The target was a thioredoxin family protein from cyanobacteria (Cyanophyceae).

Target sequence: MASHTQWITLTSASFRHEVLNANTPVLVDCWASWWTAFHQINPVVCGVAIDFSRHIKFRRLDIAIAEDWADCYRIRVVPTLLFFKEGQVIERVVGGLPEADLNRKLTSLIAPKPISRSCVSCL

Starting antibody Fv: VH: QVQLVQSGPEVKKPGTSMKISCKASGFTFTLAYVQWVRQARGQRLEWIGWINVLSGITNYAQKFQERVTITRDMSTSTAYMELSSLRSEDTAVYYCAASEYYNPVMNYWGQGTLVTVSS VL: DIQMTQSPSSLSASVGDRVTITCRASQSIRYSLNWYQQKPGRAPKLLIYAADILQSGVPSRFSGSGSGTDFTLTISSLQPEDFATYYCQQYYGDPWTFGQGTKLEIK

Folding the sequences together gives this model.
């Protein structure tokens, strides 16, 4: 089921294009290769992504590689989920989410509502 | 309530093996990783290795690589650490510690197991 | 291996004192540092993770600071229950390593 979702790993170079300039909301799953090397399976979030794949981009950020973006968003604990809409973090979850809770948050993320002007760079 | 309960103290002869159990309750064991750490009297804590409970993947400190085996039994929520070819310098208190994927700041420790290796 | 060196090895202090313990890594570990408290006969207890984030249930008199190679644990007003040995631990590189400890004793 998770095979329908594009969980592409971000780099320092690709983050702006893939996340900040995205035309859709983006869920960024922050992890660290040095901390979570044995957590190669993201067992829960993969299951929910199929229903949202037409409306939300799903990306992973390795904070050991993209240190600039990790510092920018102060990602010190993994996993951390960042919910982006129009280049702005609108919600941050330290730790993972059970599938049902993630489903509710993703449903809310795609709902139409006014968006405040964003700060698209923390550098 | 989160608990890690370890097996009792052991007295072993050099050249034998020992195996310590660490039974978990009060959190989702299948989404945890379990670390093993030891402390000889008057010395610093020393990391031995960890296991990802879901995948079964292990990582051992190089010092222990040839002698340690870390396993788990998901049906009993129990992790195990076995150390073979025991020497007198393996005398220490052995601890298990756990963290859960969905609560990565959770850090719980077992009560410790004294293993004495008489020369 | 990344070596962790604590200073001082021991110190004496009185209740109410401000206490500072330092930890130095042999190479940059960024912010990947934990602080533990250990009382005799007891398992270590996590106080601070990620260099400066206080673990849930730990009193606010404990704080951590630093990044890179130099890190500090501060106890702002020492309480009787704070007499223990304190360890830093890095989780940046394999193997994960601990400092040698700092024994905090009553004066």
């Amino acid at each position: 089921m998770a095979s329908h979702t594009q969980w592409i790993t971000l780099t320092s170079a690709s983050f702006r294009h893939e996340v900040l300039n995205a035309n859709t909301p983006v869920l960024v799953d922050c992890w660290a290769s040095w901390w979570t090397a044995f957590h190669q399976i993201n067992p829960v979030v993969c299951g929910v992504a199929i229903d949202f794949s037409r409306h939300i981009k799903f990306r992973r950020l390795d904070i050991a590689i993209a240190e600039d973006w990790a510092d920018c968003y102060r990602i010190r604990v993994v996993p951390t989920l960042l919910f982006f809409k129009e280049g702005q973090v609108i919600e941050r979850v330290v730790g993972g989410l059970p599938e049902a809770d993630l489903n509710r948050k993703l449903t809310s993320l795609i709902a139409p509502k006014p968006i405040s002007r964003s700060c698209v760079s923390c550098l | 309530q989160v608990q890690l309960v370890q097996s009792g103290p052991e007295v072993k002869k050099p050249g034998t093996s020992m195996k310590i159990s660490c039974k978990a309750s009060g959190f989702t064991f299948t989404l945890a990783y379990v670390q093993w750490v030891r402390q000889a009297r008057g010395q610093r804590l020393e990391w031995i290795g960890w296991i990802n409970v879901l995948s079964g993947i292990t990582n051992y400190a190089q010092k222990f690589q040839e002698r340690v085996t870390i396993t788990r039994d998901m049906s009993t929520s129990t992790a195990y650490m076995e150390l073979s070819s025991l020497r007198s310098e393996d005398t220490a208190v052995y601890y298990c510690a756990a963290s859960e994927y969905y609560n990565p700041v959770m850090n719980y420790w077992g009560q410790g197991t004294l293993v004495t290796v008489s020369s | 291996d990344i070596q962790m060196t604590q200073s001082p090895s021991s110190l004496s202090a009185s209740v109410g004192d401000r206490v500072t313990i330092t930890c130095r890594a042999s190479q940059s570990i960024r912010y990947s540092l934990n602080w533990y408290q250990q009382k005799p006969g007891r398992a270590p207890k996590l106080l601070i993770y990620a260099a400066d984030i206080l673990q849930s249930g730990v009193p606010s008199r404990f704080s951590g600071s630093g990044s890179g190679t130099d890190f500090t644990l501060t106890i702002s007003s020492l309480q009787p229950e704070d007499f223990a040995t304190y360890y830093c631990q890095q989780y940046y590189g394999d193997p994960w390593t601990f400092g040698q400890g700092t024994k905090l004793e009553i004066k």

The site consisted mostly of loops, around target W34–N42, I63–A64, I75–P79 and G95–P98, with P43, V44, E67 and E99 contributed by helices. Numbering runs sequentially along each chain. All structures and outcomes here were computed, and none was checked by experiment.

## Mutant 1

The starting design served as the first lead. Light-chain Y49D and Y91G replaced tyrosines that rested against target V77 and W35, respectively. For this pair, predicted binding was lower, and neither mutation was kept. The mutant could not be placed reliably, so lost aromatic packing was only a possible cause.

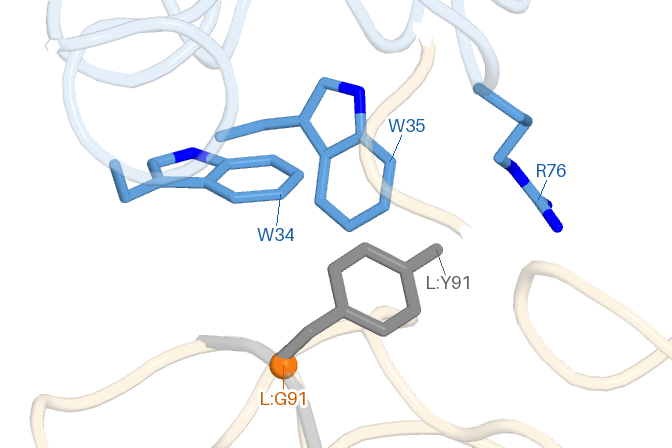
Light-chain Y91G is overlaid on the earlier pose near target W34, W35 and R76, with the old side chain gray, the new one orange and the target blue. These views use one predicted model apiece and draw its polar contacts as dashes; the description keeps to bonds found in a majority of the models.

## Mutant 2

Heavy-chain L31V and N52K changed residues that grazed target P43 and F38. Light-chain Y31F altered a tyrosine that lay against target R76 and hydrogen-bonded to the I75 backbone. Predicted binding went down, and the lead stood. No dependable pose emerged, though phenylalanine's lack of a hydrogen-bonding hydroxyl may have contributed.

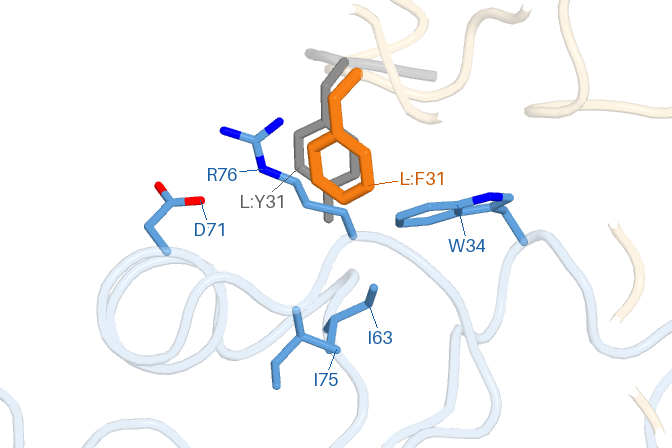
Light-chain Y31F is shown with target W34, I75 and R76.

## Mutant 3

Light-chain R30T removed an arginine salt-bridged to target E67 and D71, and light-chain Y91V removed a ring from target W35. With both in place, the binder was predicted to fall far short of the current lead. Its pose was uncertain, but a short, neutral threonine could not have replaced those charge pairs.

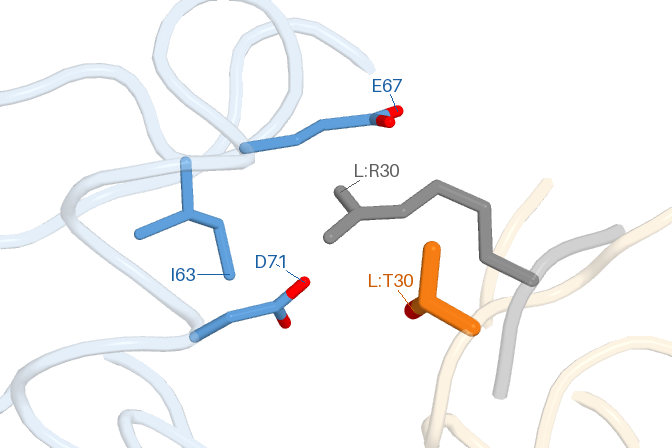
Light-chain R30T is shown with target I63, E67 and D71.

## Mutant 4

Light-chain S32V changed a serine that only brushed target W34. For this mutation, predicted binding was higher, and the mutant became the current lead.

Valine packed against W34, whose indole ring probably suited a nonpolar neighbor. The pose also shifted: heavy-chain L31 reached target V44, heavy-chain Y101 traded target P79 for L97 and P98, and heavy-chain Y102 left target G96 and L97. The gain belonged to S32V, though some may have come through this rearrangement.

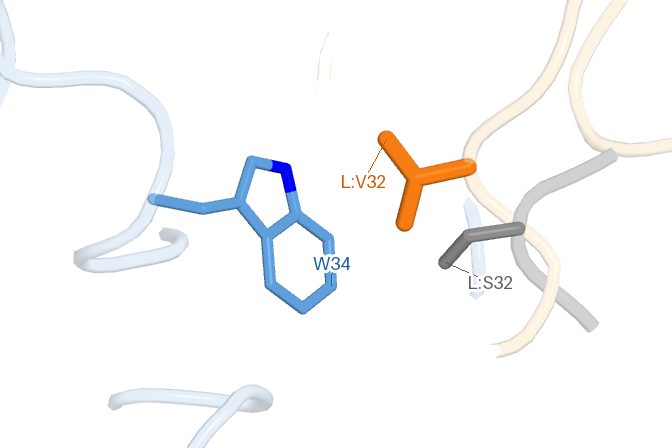
Light-chain S32V is shown beside target W34.

## Mutant 5

Heavy-chain P104Y and light-chain W96Y changed two residues touching target W35, while light-chain Y92Q changed one touching W34. Predicted binding dropped sharply, and the set was discarded. Without a reliable pose the cause stayed open, although exchanging a rigid proline for a bulky ring could have distorted CDR-H3.

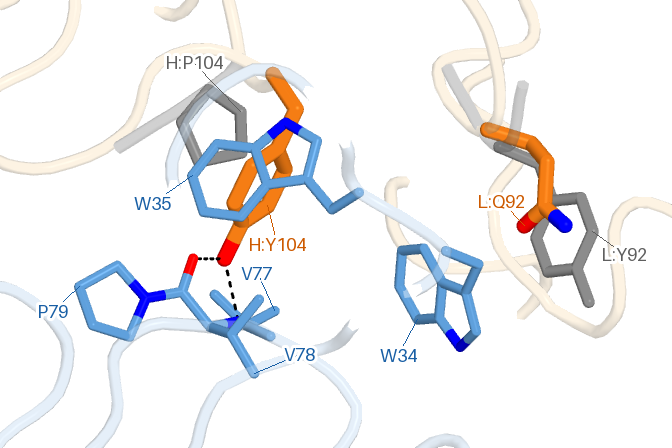
Heavy-chain P104Y and light-chain Y92Q are shown with target W34, W35 and V77–P79.

## Mutant 6

Light-chain R30W replaced an arginine that touched target W34, hydrogen-bonded to the I63 backbone and paired with E67. Light-chain W96L shrank a side chain lying on target W35. With these mutations, the binder was predicted to greatly underperform the current lead. No trustworthy pose resulted, but losing the salt bridge was again a plausible cost.

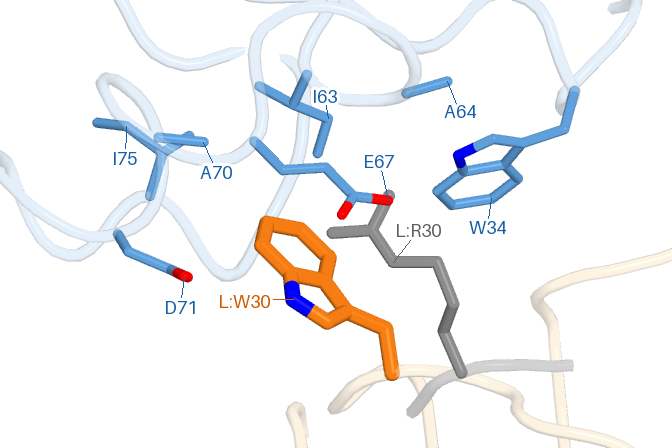
Light-chain R30W is shown with target W34, I63, E67 and D71.

## Mutant 7

Heavy-chain L54Y, Y102F and N103Q came together. L54 had touched target P43, Y102 had contacted target F38 and P43 and made a backbone hydrogen bond to W35, and N103 had skimmed target V78 and P79. For this trio, predicted binding was higher, and all were carried forward.

Y54 and F102 both lay against target P43, while Q103 hydrogen-bonded to the target G95 backbone. Glutamine's longer reach and an added ring against proline may both have helped, but their effects were not separated.

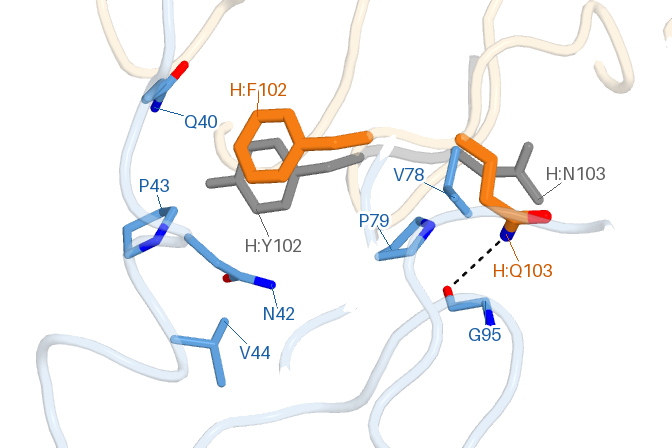
Heavy-chain Y102F and N103Q are shown with target P43, V78, P79 and G95.

## Mutant 8

Heavy-chain Y101N replaced a ring spanning target G95–P98. Light-chain Y31Q replaced one that touched target W34 and R76 and bonded to the I75 backbone. Predicted binding declined, leaving the lead unchanged.

Heavy-chain N101 made a backbone hydrogen bond with target G96 but no longer reached L97 or P98, and light-chain Q31 bonded to target R76. Heavy-chain Q103 lost target G95. The new polar contacts apparently did not repay these losses.

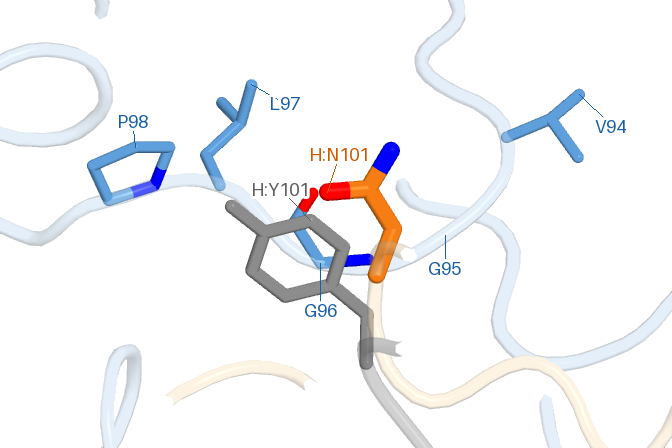
Heavy-chain Y101N is shown along target V94–P98.

## Mutant 9

Heavy-chain L31I changed a contact with target V44. Light-chain Y31F and Y49F removed hydroxyls from tyrosines engaging target W34, I75 and R76, and target V77, respectively. With all three, the binder was predicted to underperform the current lead.

Heavy-chain I31 only grazed the target. Light-chain F49 retained V77, but light-chain F31 kept only R76, losing W34 and the I75 hydrogen bond. Weaker contacts at position 31 of either chain could have explained the decline.

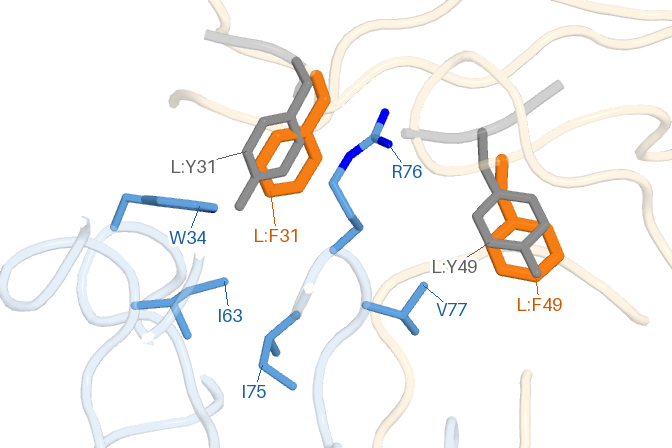
Light-chain Y31F and Y49F are shown with target W34 and I75–V77.

## Mutant 10

Heavy-chain L31Y enlarged the residue on target V44, while heavy-chain Y33S removed a ring from target W35. Predicted binding went up, making this the current lead.

Heavy-chain Y31 covered both target P43 and V44, whereas S33 made no lasting contact. Broader coverage of this nonpolar patch was the likelier benefit, although neither mutation was tested alone.

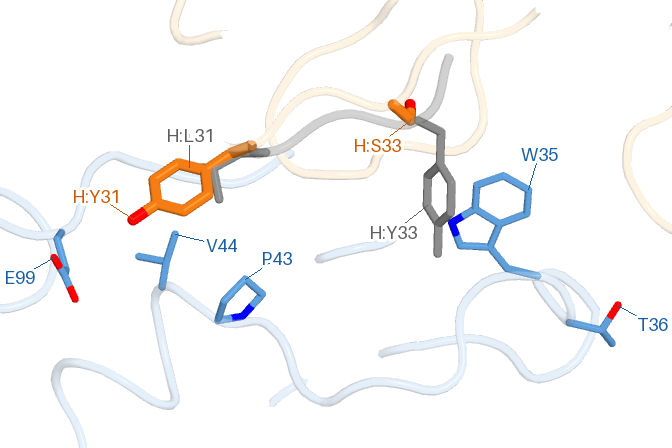
Heavy-chain L31Y and Y33S are shown with target W35, P43, V44 and E99.

## Mutant 11

Light-chain Y49Q changed a framework residue against target V77, and light-chain D94E lengthened an acid with no consistent target contact. For this pair, predicted binding was higher, and both joined the lead.

Q49 still touched V77, and E94 hydrogen-bonded to target T36. Glutamate's extra methylene probably brought that hydrogen bond within reach, though Q49 may also have contributed.

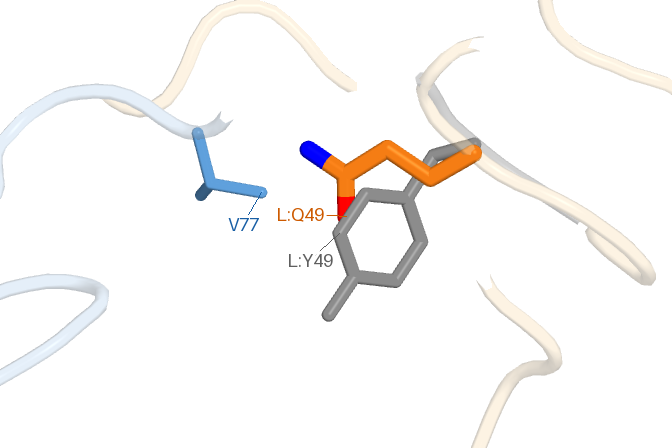
Light-chain Y49Q is shown beside target V77.

## Mutant 12

Heavy-chain Y101R and light-chain Y92D put charges in place of rings that covered target V44 and G95–P98, and target W34, respectively. With both, the binder was predicted to trail the current lead by a wide margin.

R101 bonded to the target G96 backbone but lost V44, L97 and P98, and D92 scarcely reached W34. Hydrogen bonds elsewhere also disappeared, including one from heavy-chain Y31 to target E99. These side chains seemed poor substitutes for the lost nonpolar packing.

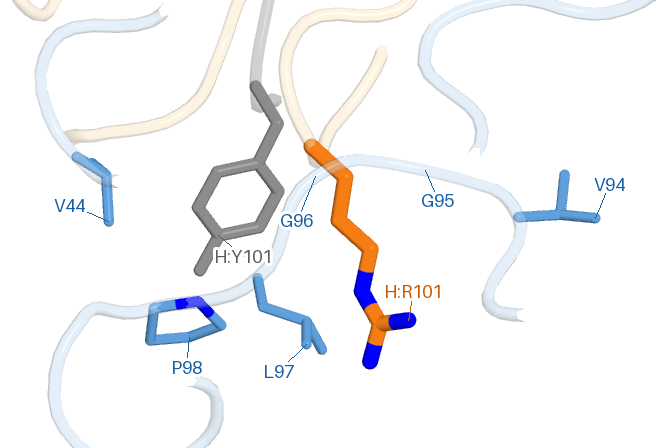
Heavy-chain Y101R is shown with target V44 and V94–P98.

## Mutant 13

Heavy-chain F102Y restored a tyrosine beside target W35, F38 and P43, and light-chain Q49Y restored one at target V77. Heavy-chain Q103T shortened the residue bonded to target G95. Predicted binding fell steeply, and the lead was retained.

Both tyrosines preserved their positions' contacts. T103 touched target P79 and G95 without the hydrogen bond, and heavy-chain Y31 lost its bond to target E99. Those missing bonds offered the likeliest explanation.

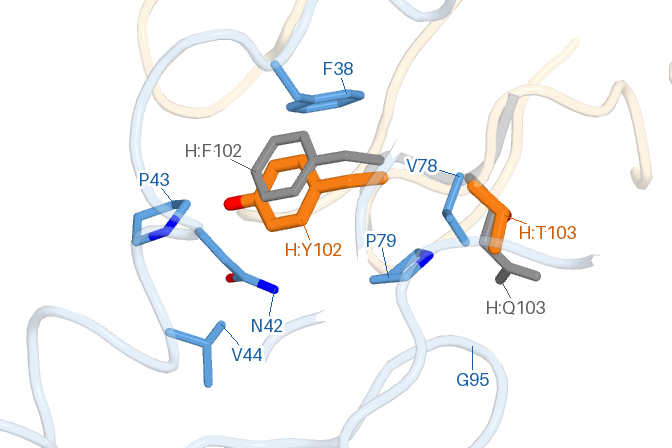
Heavy-chain F102Y and Q103T are shown with target F38, P43, P79 and G95.

## Mutant 14

Heavy-chain Y54W changed a contact with target P43, heavy-chain Y101I the ring over target V44 and G95–P98, and light-chain Y91R a contact with target W34. For this set, predicted binding was much lower, and none was kept.

W54 stayed on P43, but the pose shifted, I101 packed against target F38 and P79 instead, and R91 only skimmed the target tryptophans. Losing the tyrosines at 101 and 91 may have unseated the binder.

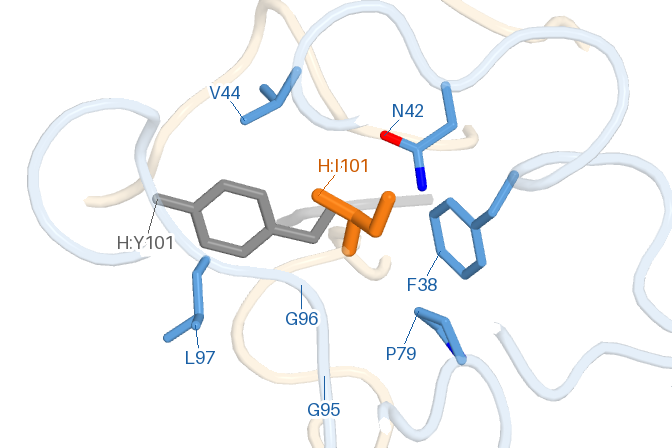
Heavy-chain Y101I is shown with target F38, V44, P79 and G95–L97.

## Mutant 15

Light-chain Y92K and W96R replaced rings against target W34 and W35, respectively. With both in place, the binder was predicted to roughly match the current lead, which was retained.

Each new residue still contacted its tryptophan. Long, positively charged side chains can lie favorably along aromatic rings, which may explain why these were tolerated.

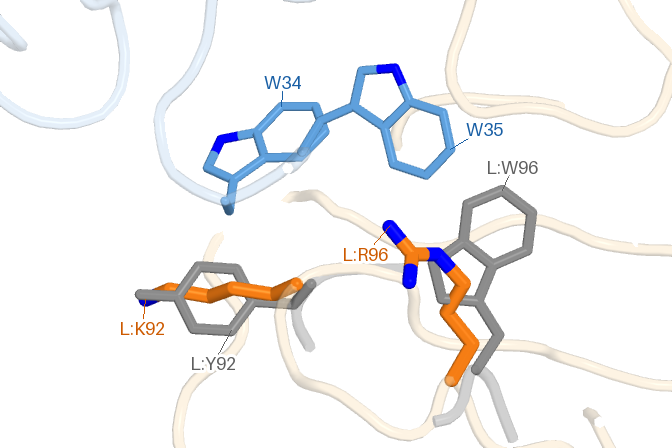
Light-chain W96R and Y92K are shown with target W34 and W35.

## Mutant 16

Heavy-chain Y31A removed a ring engaging target P43, V44 and E99, and heavy-chain P104R replaced a proline against target W34, W35 and V78. Light-chain R30K changed the arginine bonded to target I63 and E67. Predicted binding went down substantially, and the mutant was dropped.

A31 had no stable contact, R104 retained only W35, and K30 kept the E67 salt bridge without the I63 hydrogen bond. Any or all of these losses could have mattered.

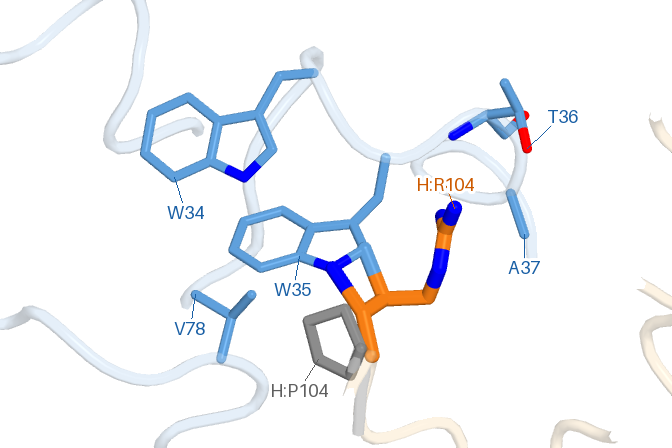
Heavy-chain P104R is shown with target W34–A37 and V78.

## The resulting design

Mutant 11 was the best overall, with a confidently modelled interface and far better predicted binding than the start. It carried heavy-chain L31Y, Y33S, L54Y, Y102F and N103Q, and light-chain S32V, Y49Q and D94E.

Final sequence: VH: QVQLVQSGPEVKKPGTSMKISCKASGFTFTYASVQWVRQARGQRLEWIGWINVYSGITNYAQKFQERVTITRDMSTSTAYMELSSLRSEDTAVYYCAASEYFQPVMNYWGQGTLVTVSS VL: DIQMTQSPSSLSASVGDRVTITCRASQSIRYVLNWYQQKPGRAPKLLIQAADILQSGVPSRFSGSGSGTDFTLTISSLQPEDFATYYCQQYYGEPWTFGQGTKLEIK

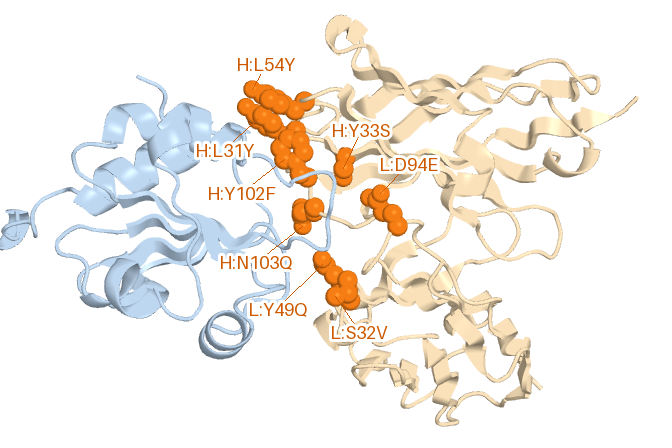
The final complex is shown with the target pale blue, the binder pale orange and the mutated side chains as orange spheres.

## What the predictions favored

The predictions favored broad aromatic coverage of the target's nonpolar surface: heavy-chain Y31, Y54 and F102 around target P43, and heavy-chain Y101 across target V44 and G95–P98. Target W34 and W35 were best served by light-chain V32 and Y91 with heavy-chain W50 and P104. Light-chain Y92 and W96 completed that cluster but tolerated a joint change to lysine and arginine.

Polar positions seemed to need reach as well as matching chemistry. Heavy-chain Q103 bonded to the target G95 backbone, light-chain E94 to target T36, and light-chain R30 to target I63 and E67. Light-chain Y31 and D52 supplied a ring and a negative charge for target R76.

The predictions argued against replacing heavy-chain Y101 or P104, shortening heavy-chain Y31 or Q103, or replacing light-chain R30, Y31 or Y91. Only light-chain S32V was tested alone, so these cautions remained inferences from combined mutations.